# Shaping a minibinder for NusG

Our target is the antitermination factor NusG from Bacteroidota.

Target sequence: MKNFTNGWYVIYTQSRYEKKVCDSLESLNIQFFLPVTKKLKIWSDRKKYVDTPLFPSYVFIYLNDKMDLFRAQNITGVLSYVRMGKEPVKVCENVIMDLKLVLKNETDIEVSDMYFKPGQKINIQQGPLKGLSCEIIQIMGRKKMLVRGGVIERNIIIPYIQDHYIYSN

Starting binder: EAEFRFFAIRLSVKPSLARRALSLALLLVLFFPHAFRGDDDDDYDFYFVIFFQRDENSNRYRIYIYFFFYRRRRRR

Folding the sequences together gives this model.
Amino acid sequence: MKNFTNGWYVIYTQSRYEKKVCDSLESLNIQFFLPVTKKLKIWSDRKKYVDTPLFPSYVFIYLNDKMDLFRAQNITGVLSYVRMGKEPVKVCENVIMDLKLVLKNETDIEVSDMYFKPGQKINIQQGPLKGLSCEIIQIMGRKKMLVRGGVIERNIIIPYIQDHYIYSN
Amino acid sequence: EAEFRFFAIRLSVKPSLARRALSLALLLVLFFPHAFRGDDDDDYDFYFVIFFQRDENSNRYRIYIYFFFYRRRRRR
Repeated sequence: MKNFTNGWYVIYTQSRYEKKVCDSLESLNIQFFLPVTKKLKIWSDRKKYVDTPLFPSYVFIYLNDKMDLFRAQNITGVLSYVRMGKEPVKVCENVIMDLKLVLKNETDIEVSDMYFKPGQKINIQQGPLKGLSCEIIQIMGRKKMLVRGGVIERNIIIPYIQDHYIYSN
Repeated sequence: EAEFRFFAIRLSVKPSLARRALSLALLLVLFFPHAFRGDDDDDYDFYFVIFFQRDENSNRYRIYIYFFFYRRRRRR
């Protein structure tokens, strides 16, 4: 409220409400951006590509007016603004522009997911980790992901590191 | 309902877009964990691995992001 400035903000929505929230934003004449991609879904023996929000439960909105800050929050399906501390996070416009540019020129974004239970082994089907088995284990009272490879049988434990990005070869 | 969820995301971009695609990958890492935030705050773990690879045959960069989510039960 006291720290409002015009710009891009991020709202957190109920799962699967992203498009409904965007319809309401349009009715309020509030600019929004909901990036989507085609997600491969597998049902039984069938594959299907479905348009899916790239950031589930998030919608980017551009606010010019402090009243729209409150109007957007009252939309059915909106839970809150994404915040850093007590203040809503602002996204730099160049980040939004970069997203749009990548998505406009990107034809090969694949997103796949699955649910599994503790102890269930899964095999990674794509990319550099293809062929590795993954299993959830518990170490020192914390659950960790155990990854085993047929070529390299090593245990890989990758803890969550907030505000930092980790990558490996 | 499911306690564990796995996501595999592959981005394939022209070399001129590689830096911008990195920004997208970092946003994905930042926002995916918050999708489970709520009254269950601080009771979830997630792990991720990011790979950056150049595909010489297609003259493209590929970015692979693997997310592993685990939601702990609330203390009830």

Every structure and binding effect we discuss is computed, and none is measured.

## The first strand and the sheet beside it

We begin with R5N + F46I. In the binder's first strand, R5 forms a salt bridge with target D113, and both leans on and hydrogen-bonds to target Y115. F46, in the second strand, touches target Y160. Predicted binding is reduced. The mutant cannot be placed reliably on the target, so we can only suspect that those contacts are missed. The starting design remains the parent, the best so far.

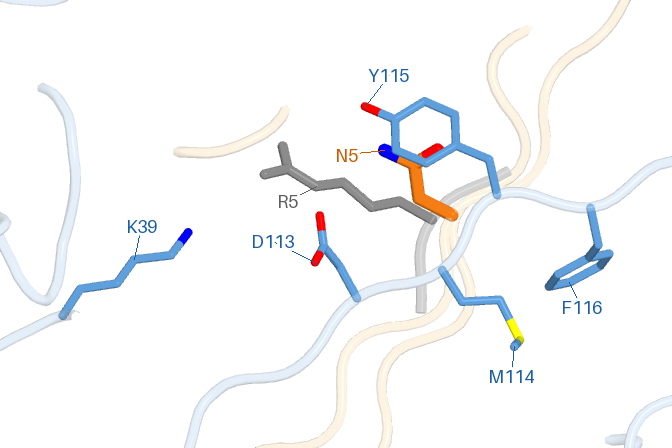
R5N, with the old side chain gray, the new one orange, and target residues including D113 and Y115 blue. Each close-up shows one of several predicted models, with close polar atoms joined by dashes; a bond that most other predictions lack is treated as absent in the text.

Next is L11I + S12T. L11 rests on target I109, and S12 makes a backbone hydrogen bond with target D108. This mutant comes out ahead in the prediction and becomes the parent. Both contacts persist, so the gain may come from within the binder: isoleucine and threonine branch at the beta carbon, which tends to favor a strand.

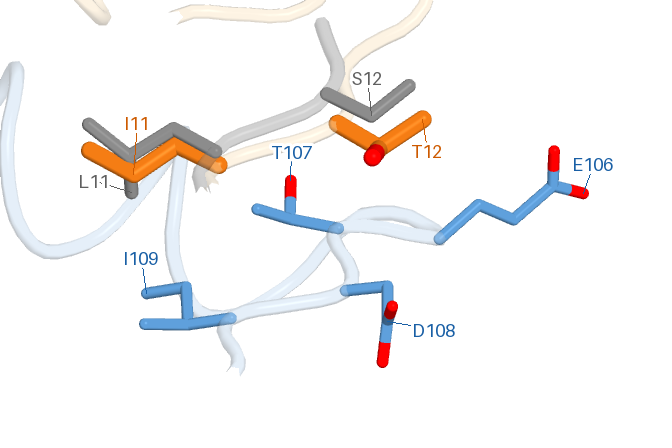
L11I + S12T beside target T107, D108 and I109.

Now take A21I + Y70D. A21, in the helix, grazes target V102, while Y70, in the third strand, lies against target K143 and hydrogen-bonds to its backbone. Predicted affinity is much lower, and no dependable arrangement emerges. Aspartate may be too short to replace tyrosine, or isoleucine may crowd the helix.

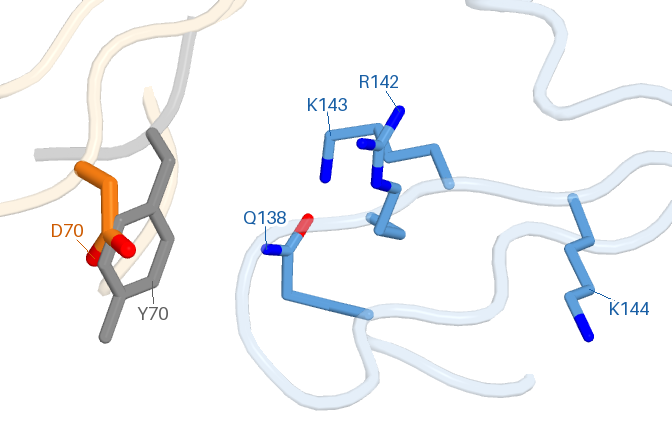
Y70D near target R142, K143 and K144.

## The helix and the paired strand

Consider R20E + A35D. R20 touches target D98 and L101, forming a salt bridge with the aspartate, and A35 sits against target P56. The pair is predicted to stabilize the complex, and we carry it forward. E20 keeps both neighbors despite facing a like charge, and D35 only brushes P56. Meanwhile, binder R19 takes over the bridge to D98, which may offset the repulsion.

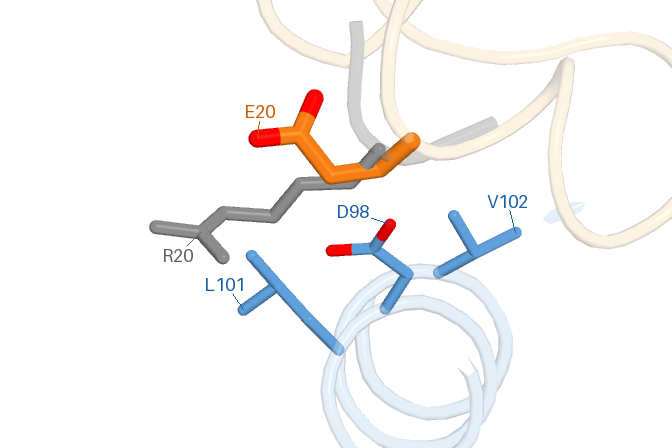
R20E with target D98, L101 and V102.

In A8I + P33R + F51M, A8 pairs through its backbone with target S112, P33 has no lasting partner, and F51 rests on target P128 and L129. Predicted binding is improved, giving us a new parent. I8 adds contact with target Q126, M51 keeps the old partners, and R33 stays free. The binder also shifts, bringing its L27 and F31 onto target F60. Better packing is plausible, though we cannot credit any one mutation.

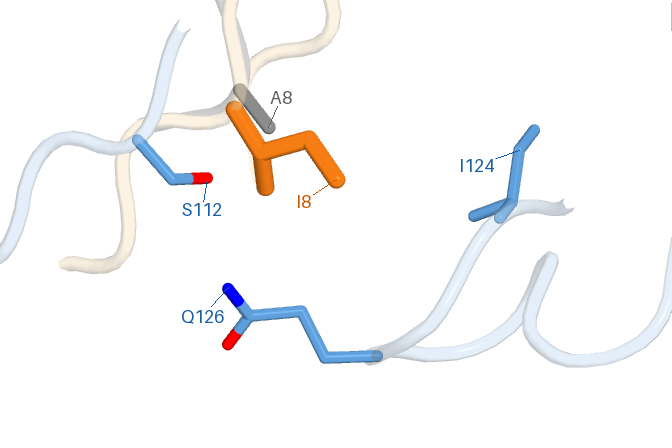
A8I beside target S112, I124 and Q126.

What about F4Y + E20A? F4 pairs with the backbone of target F116 and nestles among F116, P118 and I136, while E20 touches target D98 and L101. Predicted binding is essentially unchanged, so the parent stays. Y4 also reaches target K143, and A20 sheds both the charge conflict and the L101 contact. Gains and losses may cancel.

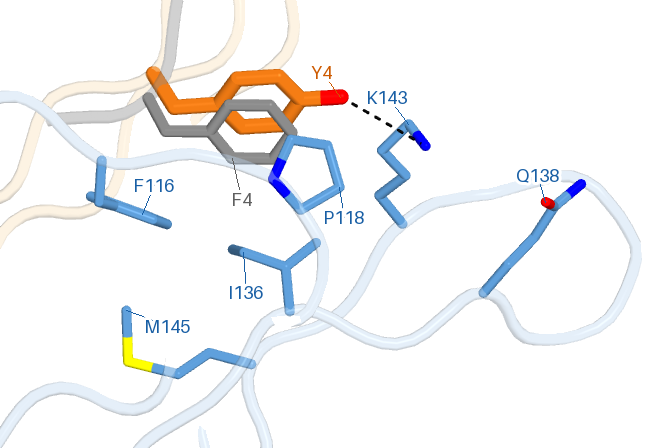
F4Y among target F116, P118, I136 and K143.

Next, I8Y + F31W. I8 touches target Q126 and pairs with S112. F31 sits among target V10, F55, Y58 and F60. This mutant comes out far behind in the prediction. The binder moves, Y8 turns toward target E110 and S112, and W31 leaves V10 and F60 while picking up target P56. Tryptophan may be too large for that pocket, although tyrosine could share the blame.

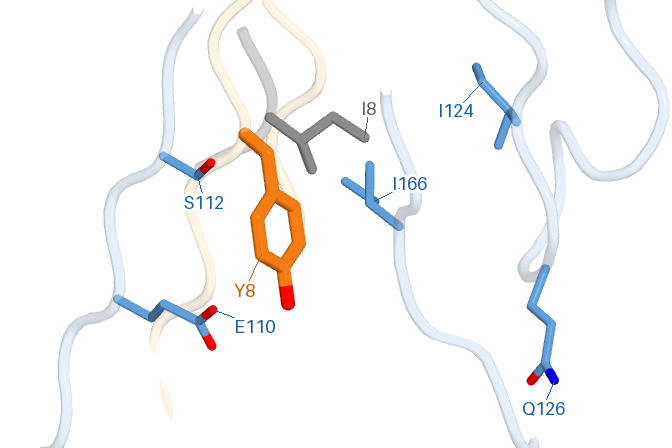
I8Y with target E110, S112 and Q126.

## The second and third strands

In A21V + F48R, A21 skims target V102 and F48 lies on target Y165. The mutations are predicted to destabilize the complex. V21 still only skims V102, while R48 trades Y165 for glancing contacts with target P159, Y160 and Y167. Losing the aromatic packing may outweigh the contacts gained elsewhere.

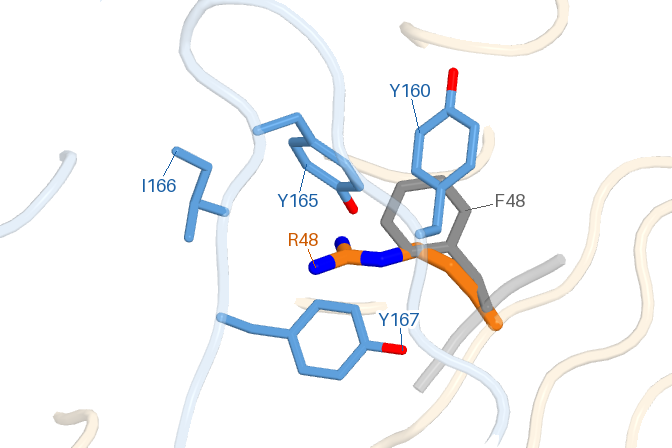
F48R near target Y160, Y165 and Y167.

F48N + Y66R replaces that same partner of target Y165, along with Y66, which touches target L129 and hydrogen-bonds to the backbone of Q126. Predicted affinity is lower. N48 finds no lasting partner, and R66 forms a salt bridge with target D163. The binder shifts, and its F4 leaves target P118 and I136. The new bridge apparently cannot repay the lost packing.

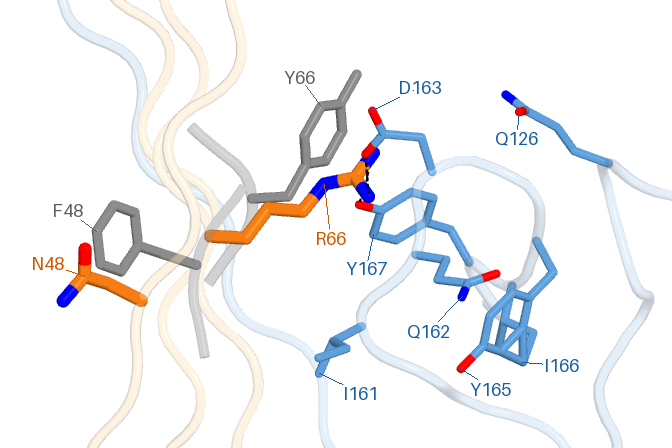
F48N + Y66R with target Q126, D163 and Y165.

## The nonpolar faces of helix and sheet

Now F7H + L28F + F31L. F7 touches target D113, L28 touches target F55, and F31 fills its pocket. The prediction is about level with the parent, which we keep. H7 stays on D113, and F28 adds target L54 and I109, but L31 no longer reaches target V10 or F60. One helix position may be gaining what the other loses.

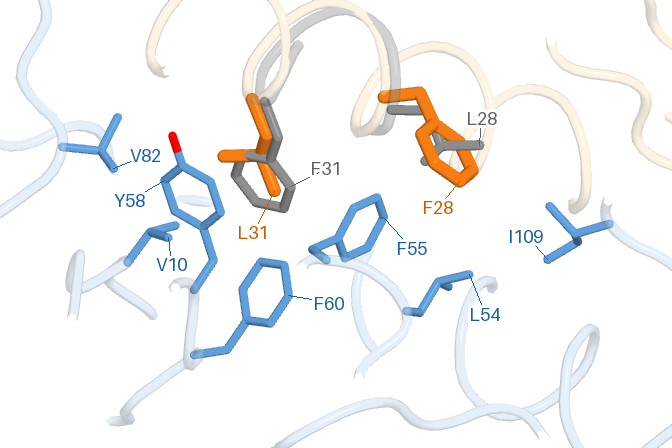
L28F + F31L among target V10, L54, F55, F60 and I109.

Take F6S + D45E + Y47L. F6 contacts target M114, F116, I122 and I124. D45 lightly touches target K143 and Q162, as Y47 does target I161. Predicted binding hardly changes, and the parent stands. S6 keeps the backbone bond to M114 but packs only against F116. E45 meets target R142, and L47 grazes target M145 and N155. Perhaps backbone pairing matters more here than the ring, or the other mutations compensate.

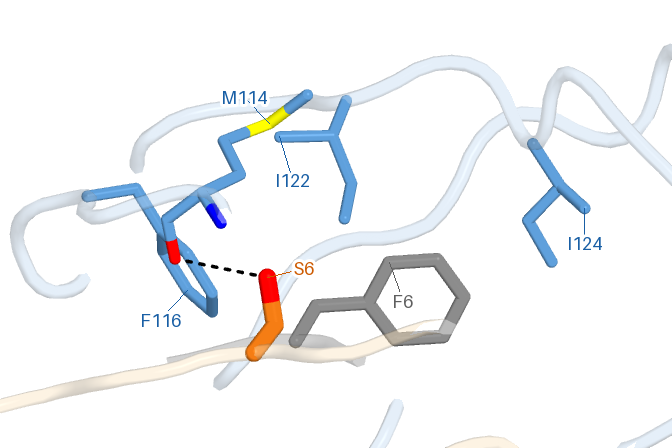
F6S beside target M114, F116, I122 and I124.

In E20Y + L27F, E20 lies against target D98 and L101, and L27 against target F55, F60 and V95. Predicted binding is sharply reduced. Y20 keeps its neighbors, but F27 leaves F55 and reaches target V91 and L99, and binder R19 loses its bridge to D98. The added bulk may keep the helix from seating properly.

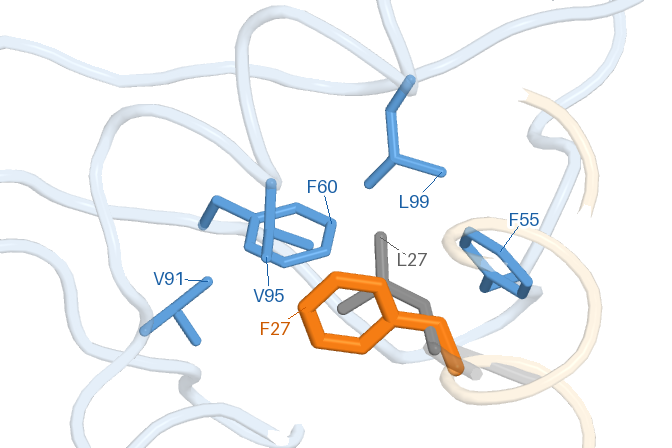
L27F among target F55, F60, V91, V95 and L99.

Next comes L24F + Y64F + R72S. L24 contacts target F55, L99 and I109, Y64 covers target Q126 through P128, and R72 brushes target G141 and R142. The mutant comes out behind in the prediction. F64 holds its place and S72 loses touch. F24 adds target L54 and V102, yet binder S23 loses target V95 and binder L27 loses F55. The larger ring may gain contacts at its neighbors' expense.

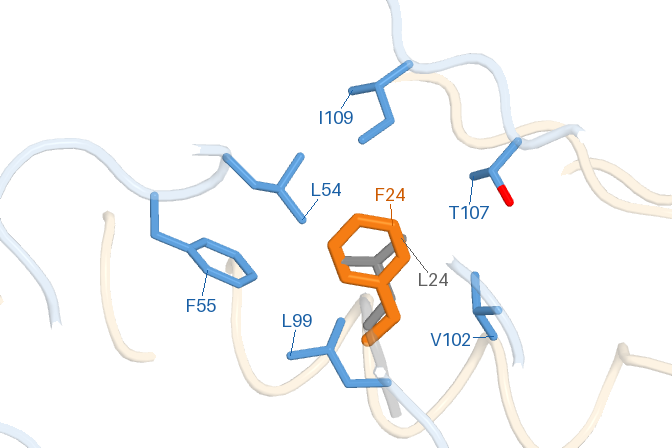
L24F with target L54, F55, L99, V102 and I109.

L24F + F46R pairs the same change, beside target F55, L99 and I109, with one at F46, which now has no lasting target contact. The combination is predicted to destabilize the complex severely, and there is no trustworthy structure to inspect. Both L24F mutants lose, but both F46 mutants lack a reliable placement, so either position could be responsible.

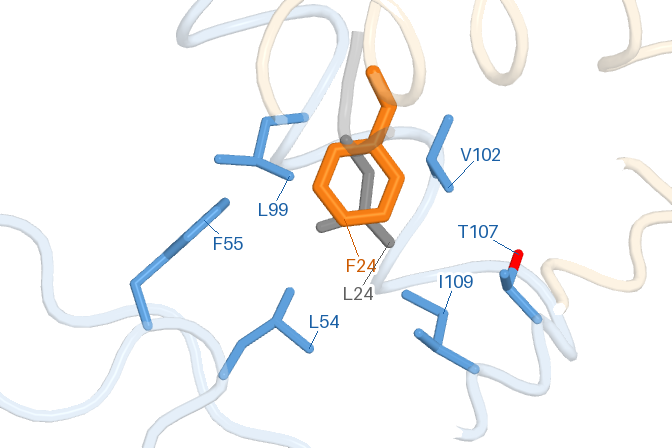
L24F and the surrounding target residues, including F55, L99 and I109.

Consider I11Y + D45Y + F48L. I11 lightly touches target T107 through I109, D45 grazes target K143 and Q162, and F48 rests on target Y165. Here predicted affinity is lower. Y11 packs against T107 and I109, Y45 has no steady partner, and L48 moves to target Y167. Binder R10 and T12 lose their salt bridge and backbone bond, respectively, to target D108, suggesting that a bulky residue between them disturbs the strand pairing.

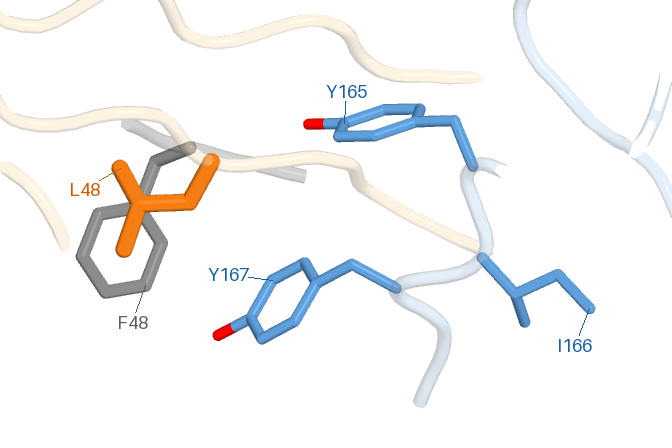
F48L beside target Y165, I166 and Y167.

Now F7H + L28F + F67L. F7 touches target D113, L28 touches target F55, and F67 makes no steady contact. This mutant comes out ahead in the prediction and becomes the parent. The binder shifts, H7 hydrogen-bonds to D113 as binder R5 loses its salt bridge there, and F28 spans target L54, F55 and I109. Recall that F7H + L28F only broke even alongside F31L. Keeping F31 may let their benefit show, although F67L could also contribute.

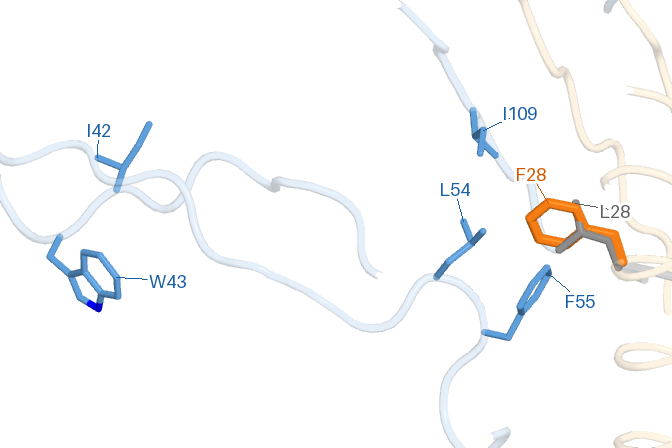
L28F with target L54, F55 and I109.

## The whole interface

That mutant is our best design, far ahead of the start in the prediction. It carries F7H + A8I + L11I + S12T + R20E + L28F + P33R + A35D + F51M + F67L.

Final binder: EAEFRFHIIRITVKPSLAREALSLALLFVLFFRHDFRGDDDDDYDFYFVIMFQRDENSNRYRIYIYLFFYRRRRRR

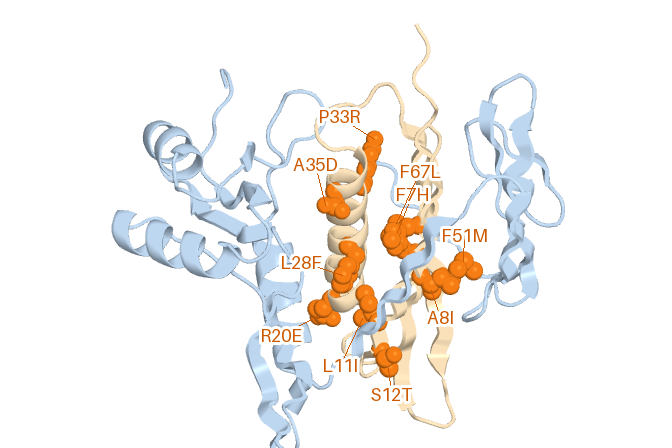
The final complex, with the target pale blue, the binder pale orange, and side chains that differ from the start as orange spheres.

So what does this target want? Since mutations always come in groups, each preference is an inference. First, the predictions favor a strand whose positions 4, 6, 8, 10 and 12 pair with the target backbone from F116 back to D108. Beta-branched side chains suit binder positions 8, 11 and 12, and histidine at 7 offers target D113 a hydrogen bond. Position 6 appears more forgiving.

Second, they favor a helix sized to the nonpolar surface around target F55 and F60, with leucine at binder positions 24 and 27, phenylalanine at 28 and 31, and a small alanine at 21. Binder R19 can supply the positive charge for target D98.

Third, they favor keeping the sheet's aromatic residues: F48 near target Y165 and Y167, Y66 on the target's Q126 to L129 loop, Y70 against target K143, and F46, though contacts do not explain its role.

The predictions argue against tyrosine at binder positions 8 and 11, extra bulk at 21, 24, 27 and 31, and charges in place of those sheet aromatics. Here, a new contact seems most useful when it leaves the strand paired and the helix seated.